# Reading a helical minibinder interface on a PadR-type domain

The residue to look at first on this site is a tyrosine on a helix of the target. Several side chains of the starting binder gather around it, mostly aromatic or polar. Beside it lie a proline-rich loop and a strand that mixes greasy and positively charged residues, so a binder here has to satisfy quite different neighbours at once.

The target is a transcription regulator PadR N-terminal domain-containing protein, and the binder is a small helical protein.

Target sequence: MHHAEDRPHPHHGHGGGRRQRFFGHGELRLVVLDILTRNASHGYELIKEIENLTQGHYTPSPGVIYPTLDFLQEQAFIEISEEESGRKKIAITEAGQQWLEENQEHLVHIQARIKARGVGHQLRKNPQMKRALDNFKAVLDLKVNHEEISPAQLKQIIGVIDRAALEISQMD

Starting binder: MSELSEEEIREMMEELRRIVEAIKKAGPEEAKRLIPIAYEMIEELHQGMRAKGLDQEELFDLFMEVWSLQKKLQ

A model of the two together, with the target as the first chain:
């Protein structure tokens, strides 16, 4: 029981343990706008794009996406039109584009986090890789968090990590 | 049980379509009463259709319709 629990009540969609908090409110706003810069979207297409960005790990429900669309529309960052088919279409406005540009640094951090989460998942699917990563983490935790490590020792550990990363990056 | 059958999903989609049409024709007070019902049905259908891997394109079109109608009331 992950204690969960507690899904206290719908108000905090952070409720809890349903692993549902892939994005904070402000983060999903930027992600939605970024998707819309590539092309206007019908609602389902937007949901599928978010699912694709997260490699299938997150799909927003109607109840999650609705407050995001409300905010964006109220700020005039998106506009909604109707096609001949009767389907609603969402497009970014000039104001939305400007706001996205003003928040580009935050968007880059969000995108990096999405990518890192996907990479971590793939690495742990290989049993030998999972074992190696778990062992490394355990050793690092013991050294850094359970011993009185000096600043010089911490710098040495960081150097080891940096050298390993460089060596991996240079593999053919 | 809690999981909707495909038949129940089909029936709920038909009912949702009727409710959305009713919202379009309703005055403001009736629309305000019907909109929460539509959202609740949409959420339940989403969960059921996702659990069965069914295509949800129409469901989200109906969702966008309800949302658009609600914005016109405000």

That tyrosine is target Tyr66. The loop includes target Pro62, and the strand carries target Ile80 and Lys88. The binder meets them with helix 2 and helix 3. Everything below, poses and rankings alike, is computed; nobody has measured binding here. Each variant is compared with the parent, meaning the best design so far, and replaces it only if it ranks higher.

## The Tyr66 helix and the neighbouring strand

The first variant is W67L, and it ranks level with the parent, which stays. Trp67 sits on binder helix 3, where it packs on target Tyr66, Leu69, Gln73 and Ile80 and hydrogen-bonds to Asp70. Leu67 keeps only Leu69. Binder Met64 picks up Leu69 and Ile80, which may offset part of the loss in the model.

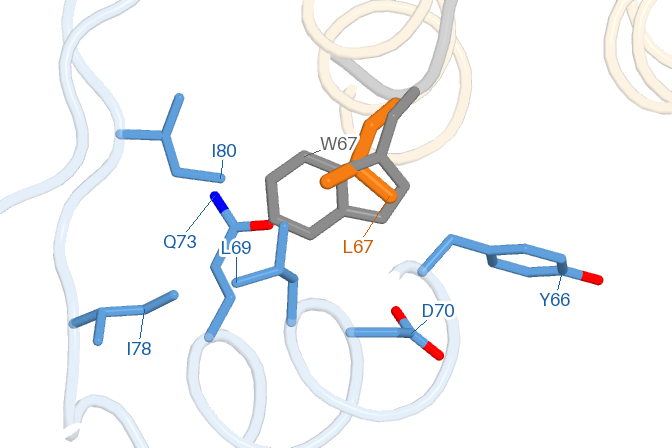
W67L in close-up, old side chain gray, new one orange, and target residues including Tyr66, Leu69, Asp70 and Ile80 in blue. Dashes in these pictures mark polar contacts in a single prediction; some don't hold up in repeat predictions, and the text doesn't count them.

Next comes S68F. It ranks higher and becomes the parent. Ser68, one residue further along helix 3, packs only on target Lys88. Phe68 keeps that contact and adds Ile80. A larger, nonpolar side chain probably suits this spot because it can cover the isoleucine as well as the lysine's chain.

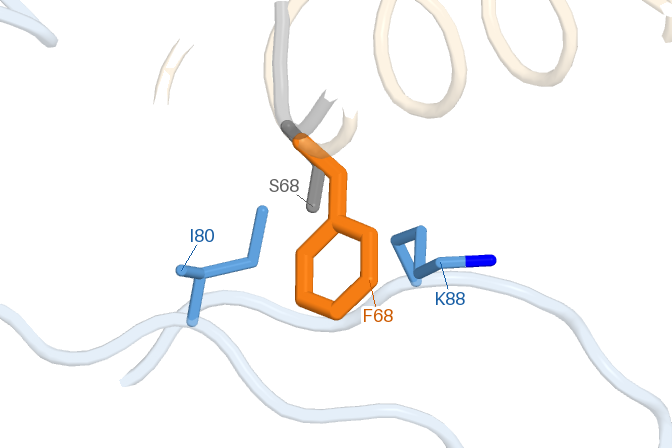
S68F in close-up, with target Ile80 and Lys88.

F68E then tries a charge at the same position, and it ranks far lower, so Phe68 stays. Glu68 forms a salt bridge with target Lys88 but loses Ile80, while binder Glu65 loses its own salt bridge with that same lysine. The likely reading is that one ion pair has replaced another, at the price of the nonpolar contact.

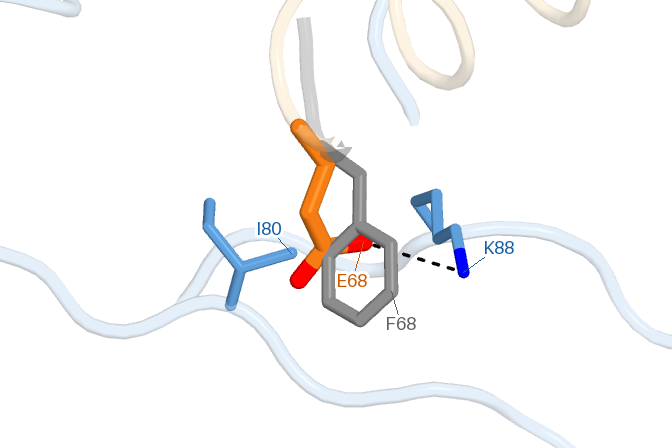
F68E in close-up, with target Ile80 and Lys88.

## Helix 3 against the strand, helix 2 against Tyr66

The variant E57D + M64Q ranks far lower than the parent, which is kept. In the parent, Glu57 packs on target Tyr44 and pairs with Arg87, and Met64 packs on target Gly43 and Ile90. Neither new side chain is placed reliably by the model, so there are no new contacts to interpret. Swapping nonpolar methionine for polar glutamine beside an isoleucine could plausibly hurt, but the pair doesn't show which mutation matters.

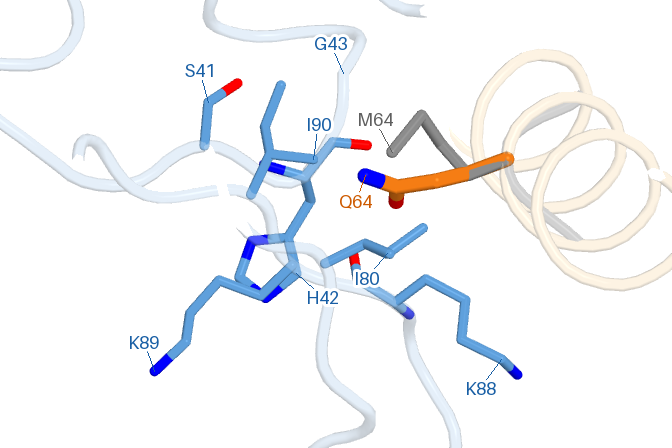
M64Q laid onto the earlier design's pose, with target residues including Gly43, Ile80, Lys88 and Ile90.

With E65D, the variant ranks level and the parent stays. Glu65, on helix 3, makes a salt bridge with target Lys88, and the shorter Asp65 makes it too. Keeping the negative charge is probably what counts in the prediction.

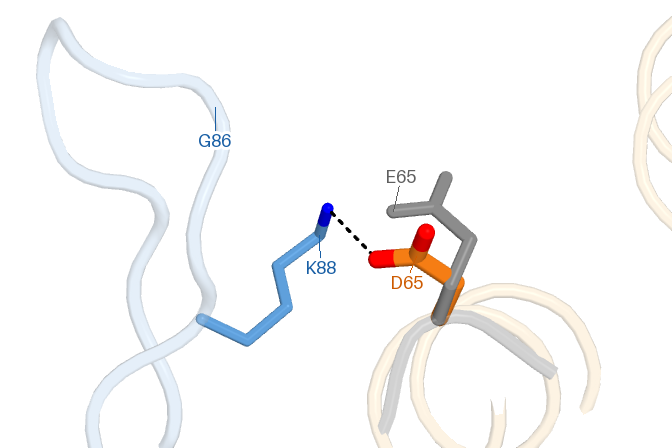
E65D in close-up, with target Gly86 and Lys88.

Y39F moves to helix 2. It also ranks level, and the parent is unchanged. Tyr39 packs on target Tyr66, and so does Phe39. The hydroxyl appears to add little here, since the aromatic ring alone keeps the contact.

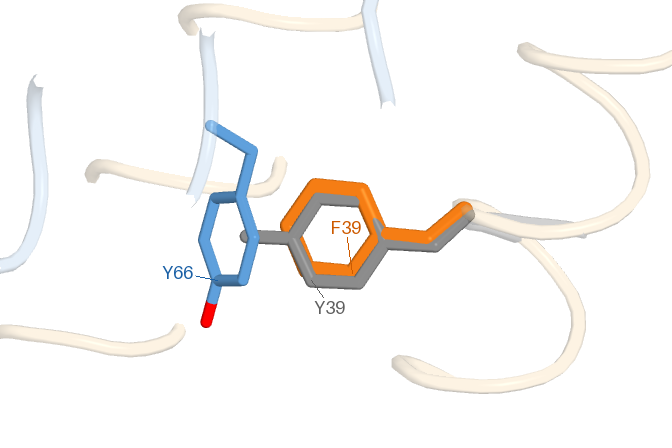
Y39F, with the old binder laid onto the new pose and target Tyr66 shown.

## The Pro62 corner and its rim

F60H ranks far lower, and the parent holds. Phe60, on helix 3, packs on target Tyr44, Ile47 and Pro62. His60 keeps the first two but loses the proline, and binder Arg50 drops its contacts with target Thr59 and Glu51. A smaller, more polar ring probably fills this nonpolar corner less well.

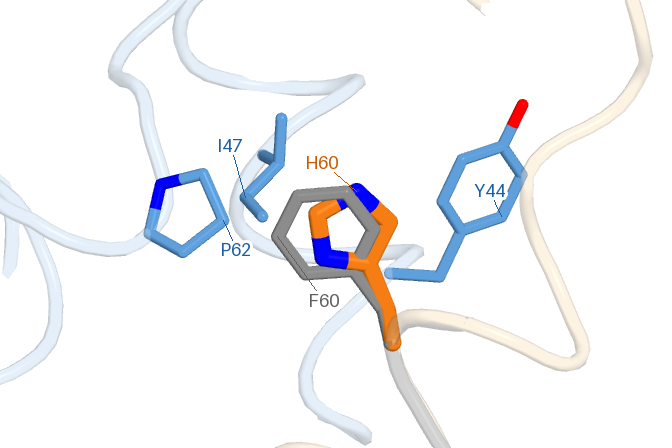
F60H, with the old binder laid onto the new pose and target Tyr44, Ile47 and Pro62 shown.

R50F changes that arginine itself. The variant ranks level, so the parent is retained. Arg50, on helix 2, hydrogen-bonds to and packs on target Thr59 and forms a salt bridge with Glu51. Phe50 keeps only the packing on Thr59. The polar contacts therefore seem to contribute little to the predicted ranking.

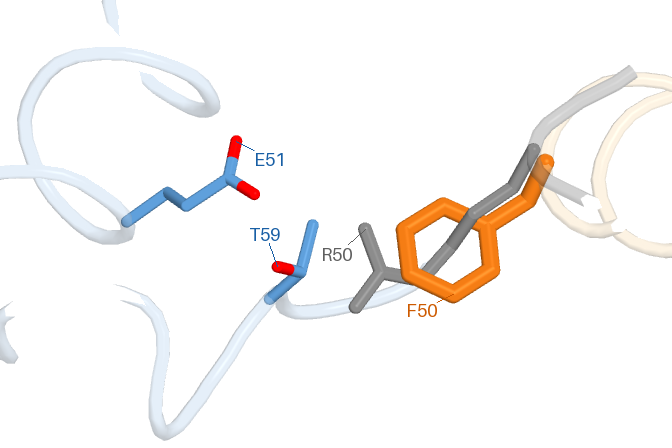
R50F in close-up, with target Glu51 and Thr59.

At position 60 again, F60Y ranks level and the parent stays. Tyr60 touches the same target residues as Phe60: Tyr44, Ile47 and Pro62. An added hydroxyl is apparently tolerated when the large aromatic ring and its proline contact remain.

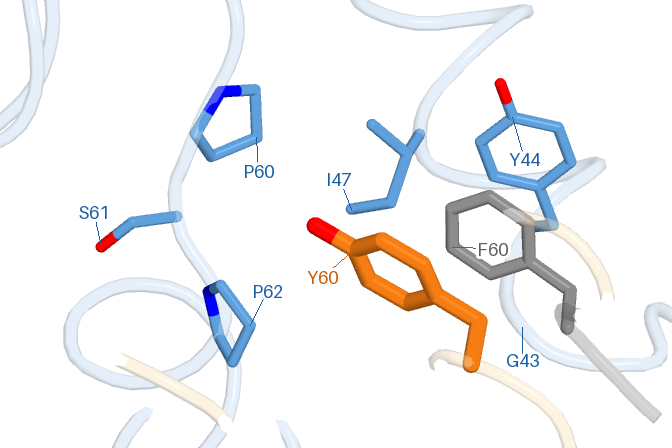
F60Y in close-up, with target residues including Tyr44, Ile47 and Pro62.

The double variant F63L + E65L ranks lower, and the parent is kept. Phe63 packs on target Pro62, Ile65 and Tyr66; Leu63 loses Ile65. Glu65 gives up its salt bridge with target Lys88, and Leu65 makes only slight contact there. Losing an aromatic ring and a charge could both cost something, but the two can't be separated.

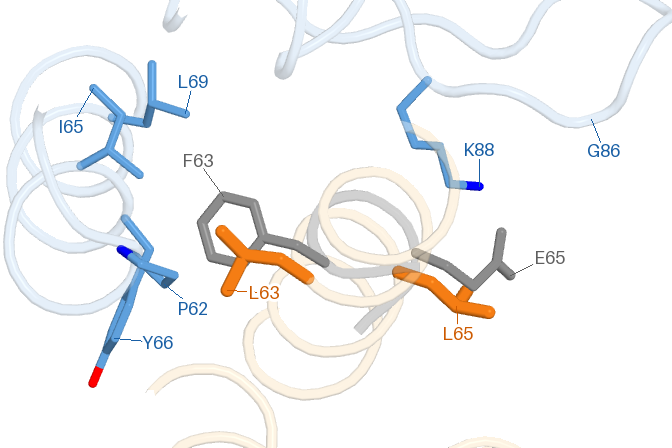
F63L and E65L in close-up, with target residues including Pro62, Ile65, Tyr66 and Lys88.

E43A ranks lower too, leaving the parent in place. Glu43, on helix 2, hydrogen-bonds to target Ser61 and to the backbone of target Gly63. Ala43 has no steady contact with the target. A plausible reason is that alanine leaves no polar side chain near these loop and helix residues.

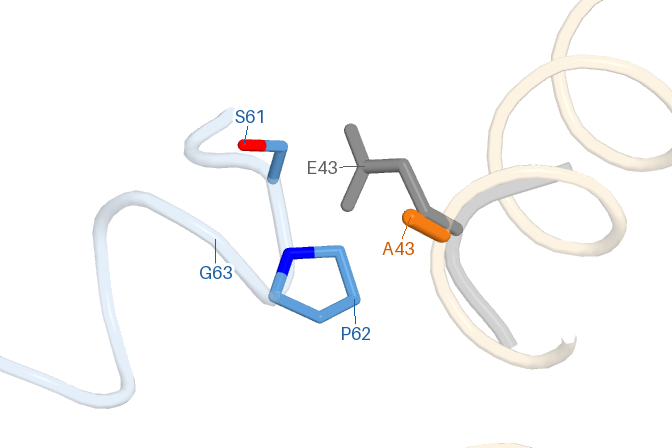
E43A in close-up, with target Ser61, Pro62 and Gly63.

F60W + F68Y ranks higher and becomes the new parent. Trp60 keeps target Tyr44, Ile47 and Pro62 and adds Ser61 and Ile65, while Tyr68 holds on to Ile80 and Lys88 as Phe68 did. The wider ring of tryptophan may explain the gain through its extra contacts, although the mutations came together and neither can claim the credit alone.

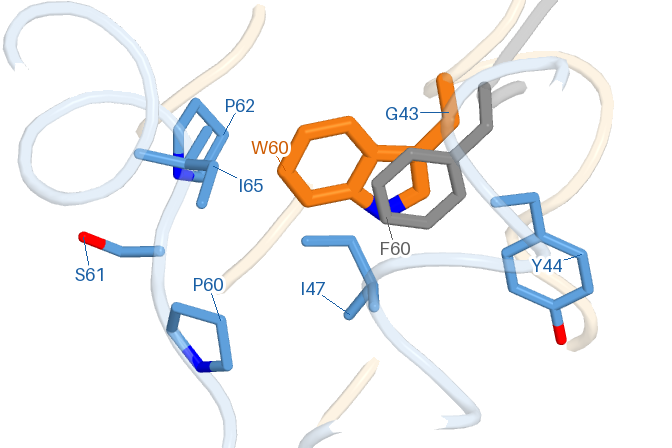
F60W in close-up, with target residues including Tyr44, Ile47, Pro62 and Ile65.

## The charged rim and the Tyr66 side revisited

E43K + E57R ranks level with this parent, which stays. Lys43 loses the hydrogen bonds of Glu43 and finds no steady contact. Arg57 still packs on target Tyr44, but trades the salt bridge with target Arg87 for one with Glu45, and now sits near Arg87 with the same charge. The new ion pair may offset some of the losses, though the contacts don't settle why the total is unchanged.

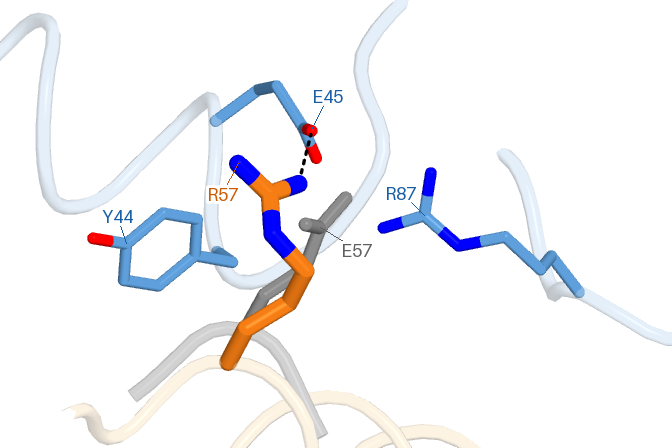
E57R in close-up, with target Tyr44, Glu45 and Arg87.

E57M, alone this time, ranks level as well, and the parent is unchanged. Met57 retains the packing on target Tyr44 and gives up the salt bridge with Arg87. That charge pair seems to be worth little in the prediction.

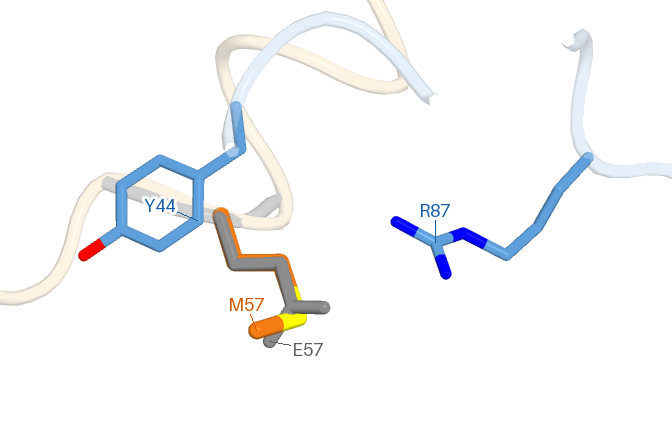
E57M in close-up, with target Tyr44 and Arg87.

W67R returns to the Tyr66 side and ranks level; the parent remains. Trp67 now packs on target Tyr66, Leu69, Gln73, Ile80 and Ile90. Arg67 keeps Tyr66 and Leu69, loses both isoleucines, and gains a salt bridge with Asp70 and a hydrogen bond to Gln73. Polar gains and nonpolar losses may roughly cancel.

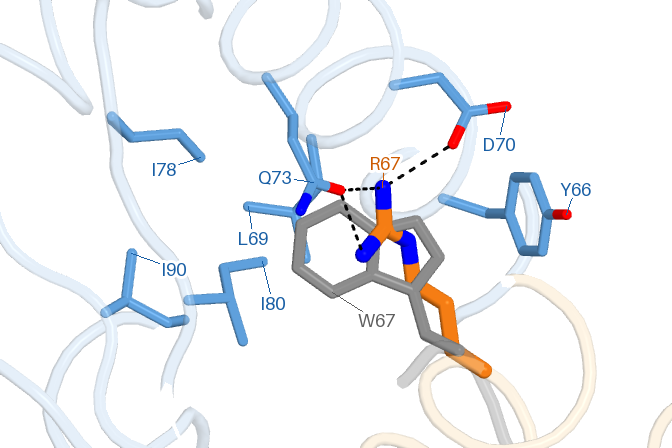
W67R in close-up, with target residues including Tyr66, Leu69, Asp70, Gln73 and Ile80.

W67F ranks higher and takes over as parent. Phe67 packs on target Tyr66, Leu69, Asp70 and Ile80, giving up Gln73 and Ile90, while binder Met64 gains Leu69 and Ile80. A smaller aromatic ring may share this nonpolar patch better with its neighbour, though the contacts alone don't prove it.

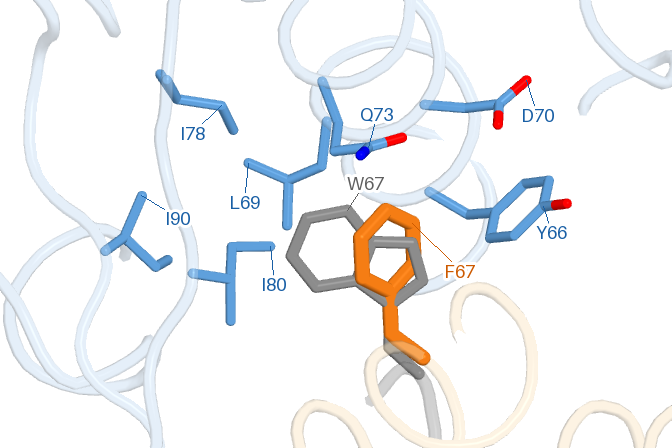
W67F in close-up, with target residues including Tyr66, Leu69, Asp70 and Ile80.

E57K ranks level, and the parent stays. Lys57 keeps target Tyr44 but replaces the salt bridge with a like charge close to Arg87. Even this reversal makes no clear difference, perhaps because the packing on the tyrosine persists.

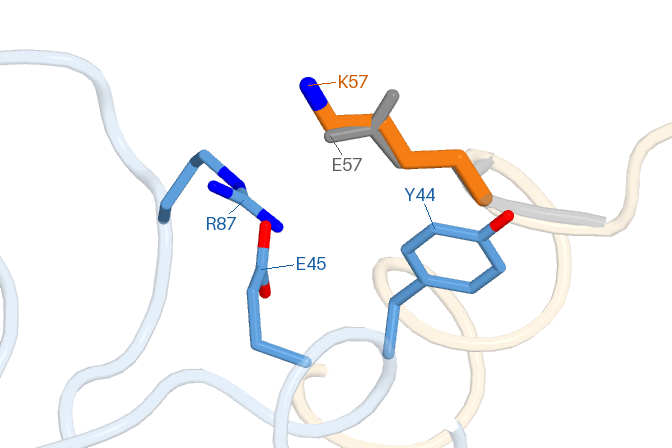
E57K in close-up, with target Tyr44, Glu45 and Arg87.

E65D, tried again on the newer parent, ranks level once more, so Glu65 remains. Asp65 still pairs with target Lys88, which fits the idea that either acid serves here.

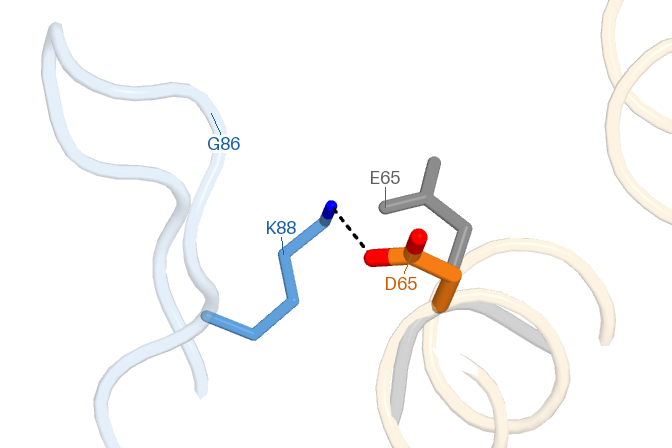
E65D in close-up, with target Gly86 and Lys88.

The overall best is therefore the W67F variant, which differs from the starting binder by F60W, W67F and S68Y. It is predicted to rank far higher than the start.

Final binder: MSELSEEEIREMMEELRRIVEAIKKAGPEEAKRLIPIAYEMIEELHQGMRAKGLDQEELWDLFMEVFYLQKKLQ

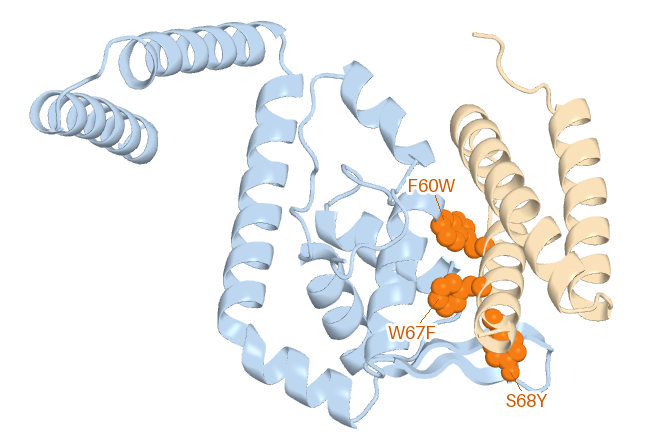
The whole final complex, target pale blue and binder pale orange, with the side chains that differ from the start as orange spheres.

## What this target wants from a binder

The predictions favor a helix 3 that presents large aromatic side chains. Position 60 wants a ring that reaches target Pro62: phenylalanine and tyrosine rank level, histidine far lower, and tryptophan appears in a better design, though alongside F68Y. Position 68 favors an aromatic residue over target Ile80 and Lys88; phenylalanine beats serine, and glutamate is best avoided. Position 67 is more forgiving, with phenylalanine preferred over tryptophan.

At position 65, keep an acid for target Lys88; either length will do. Keeping Phe63 and Met64 is prudent, but their replacements were only tried in pairs. On helix 2, an aromatic residue at 39 suits target Tyr66, and alanine at 43 is unfavorable, although lysine there, paired with E57R, costs nothing visible. Positions 50 and 57 tolerate the loss of their salt bridges, so they are reasonable places to vary when other properties need adjusting.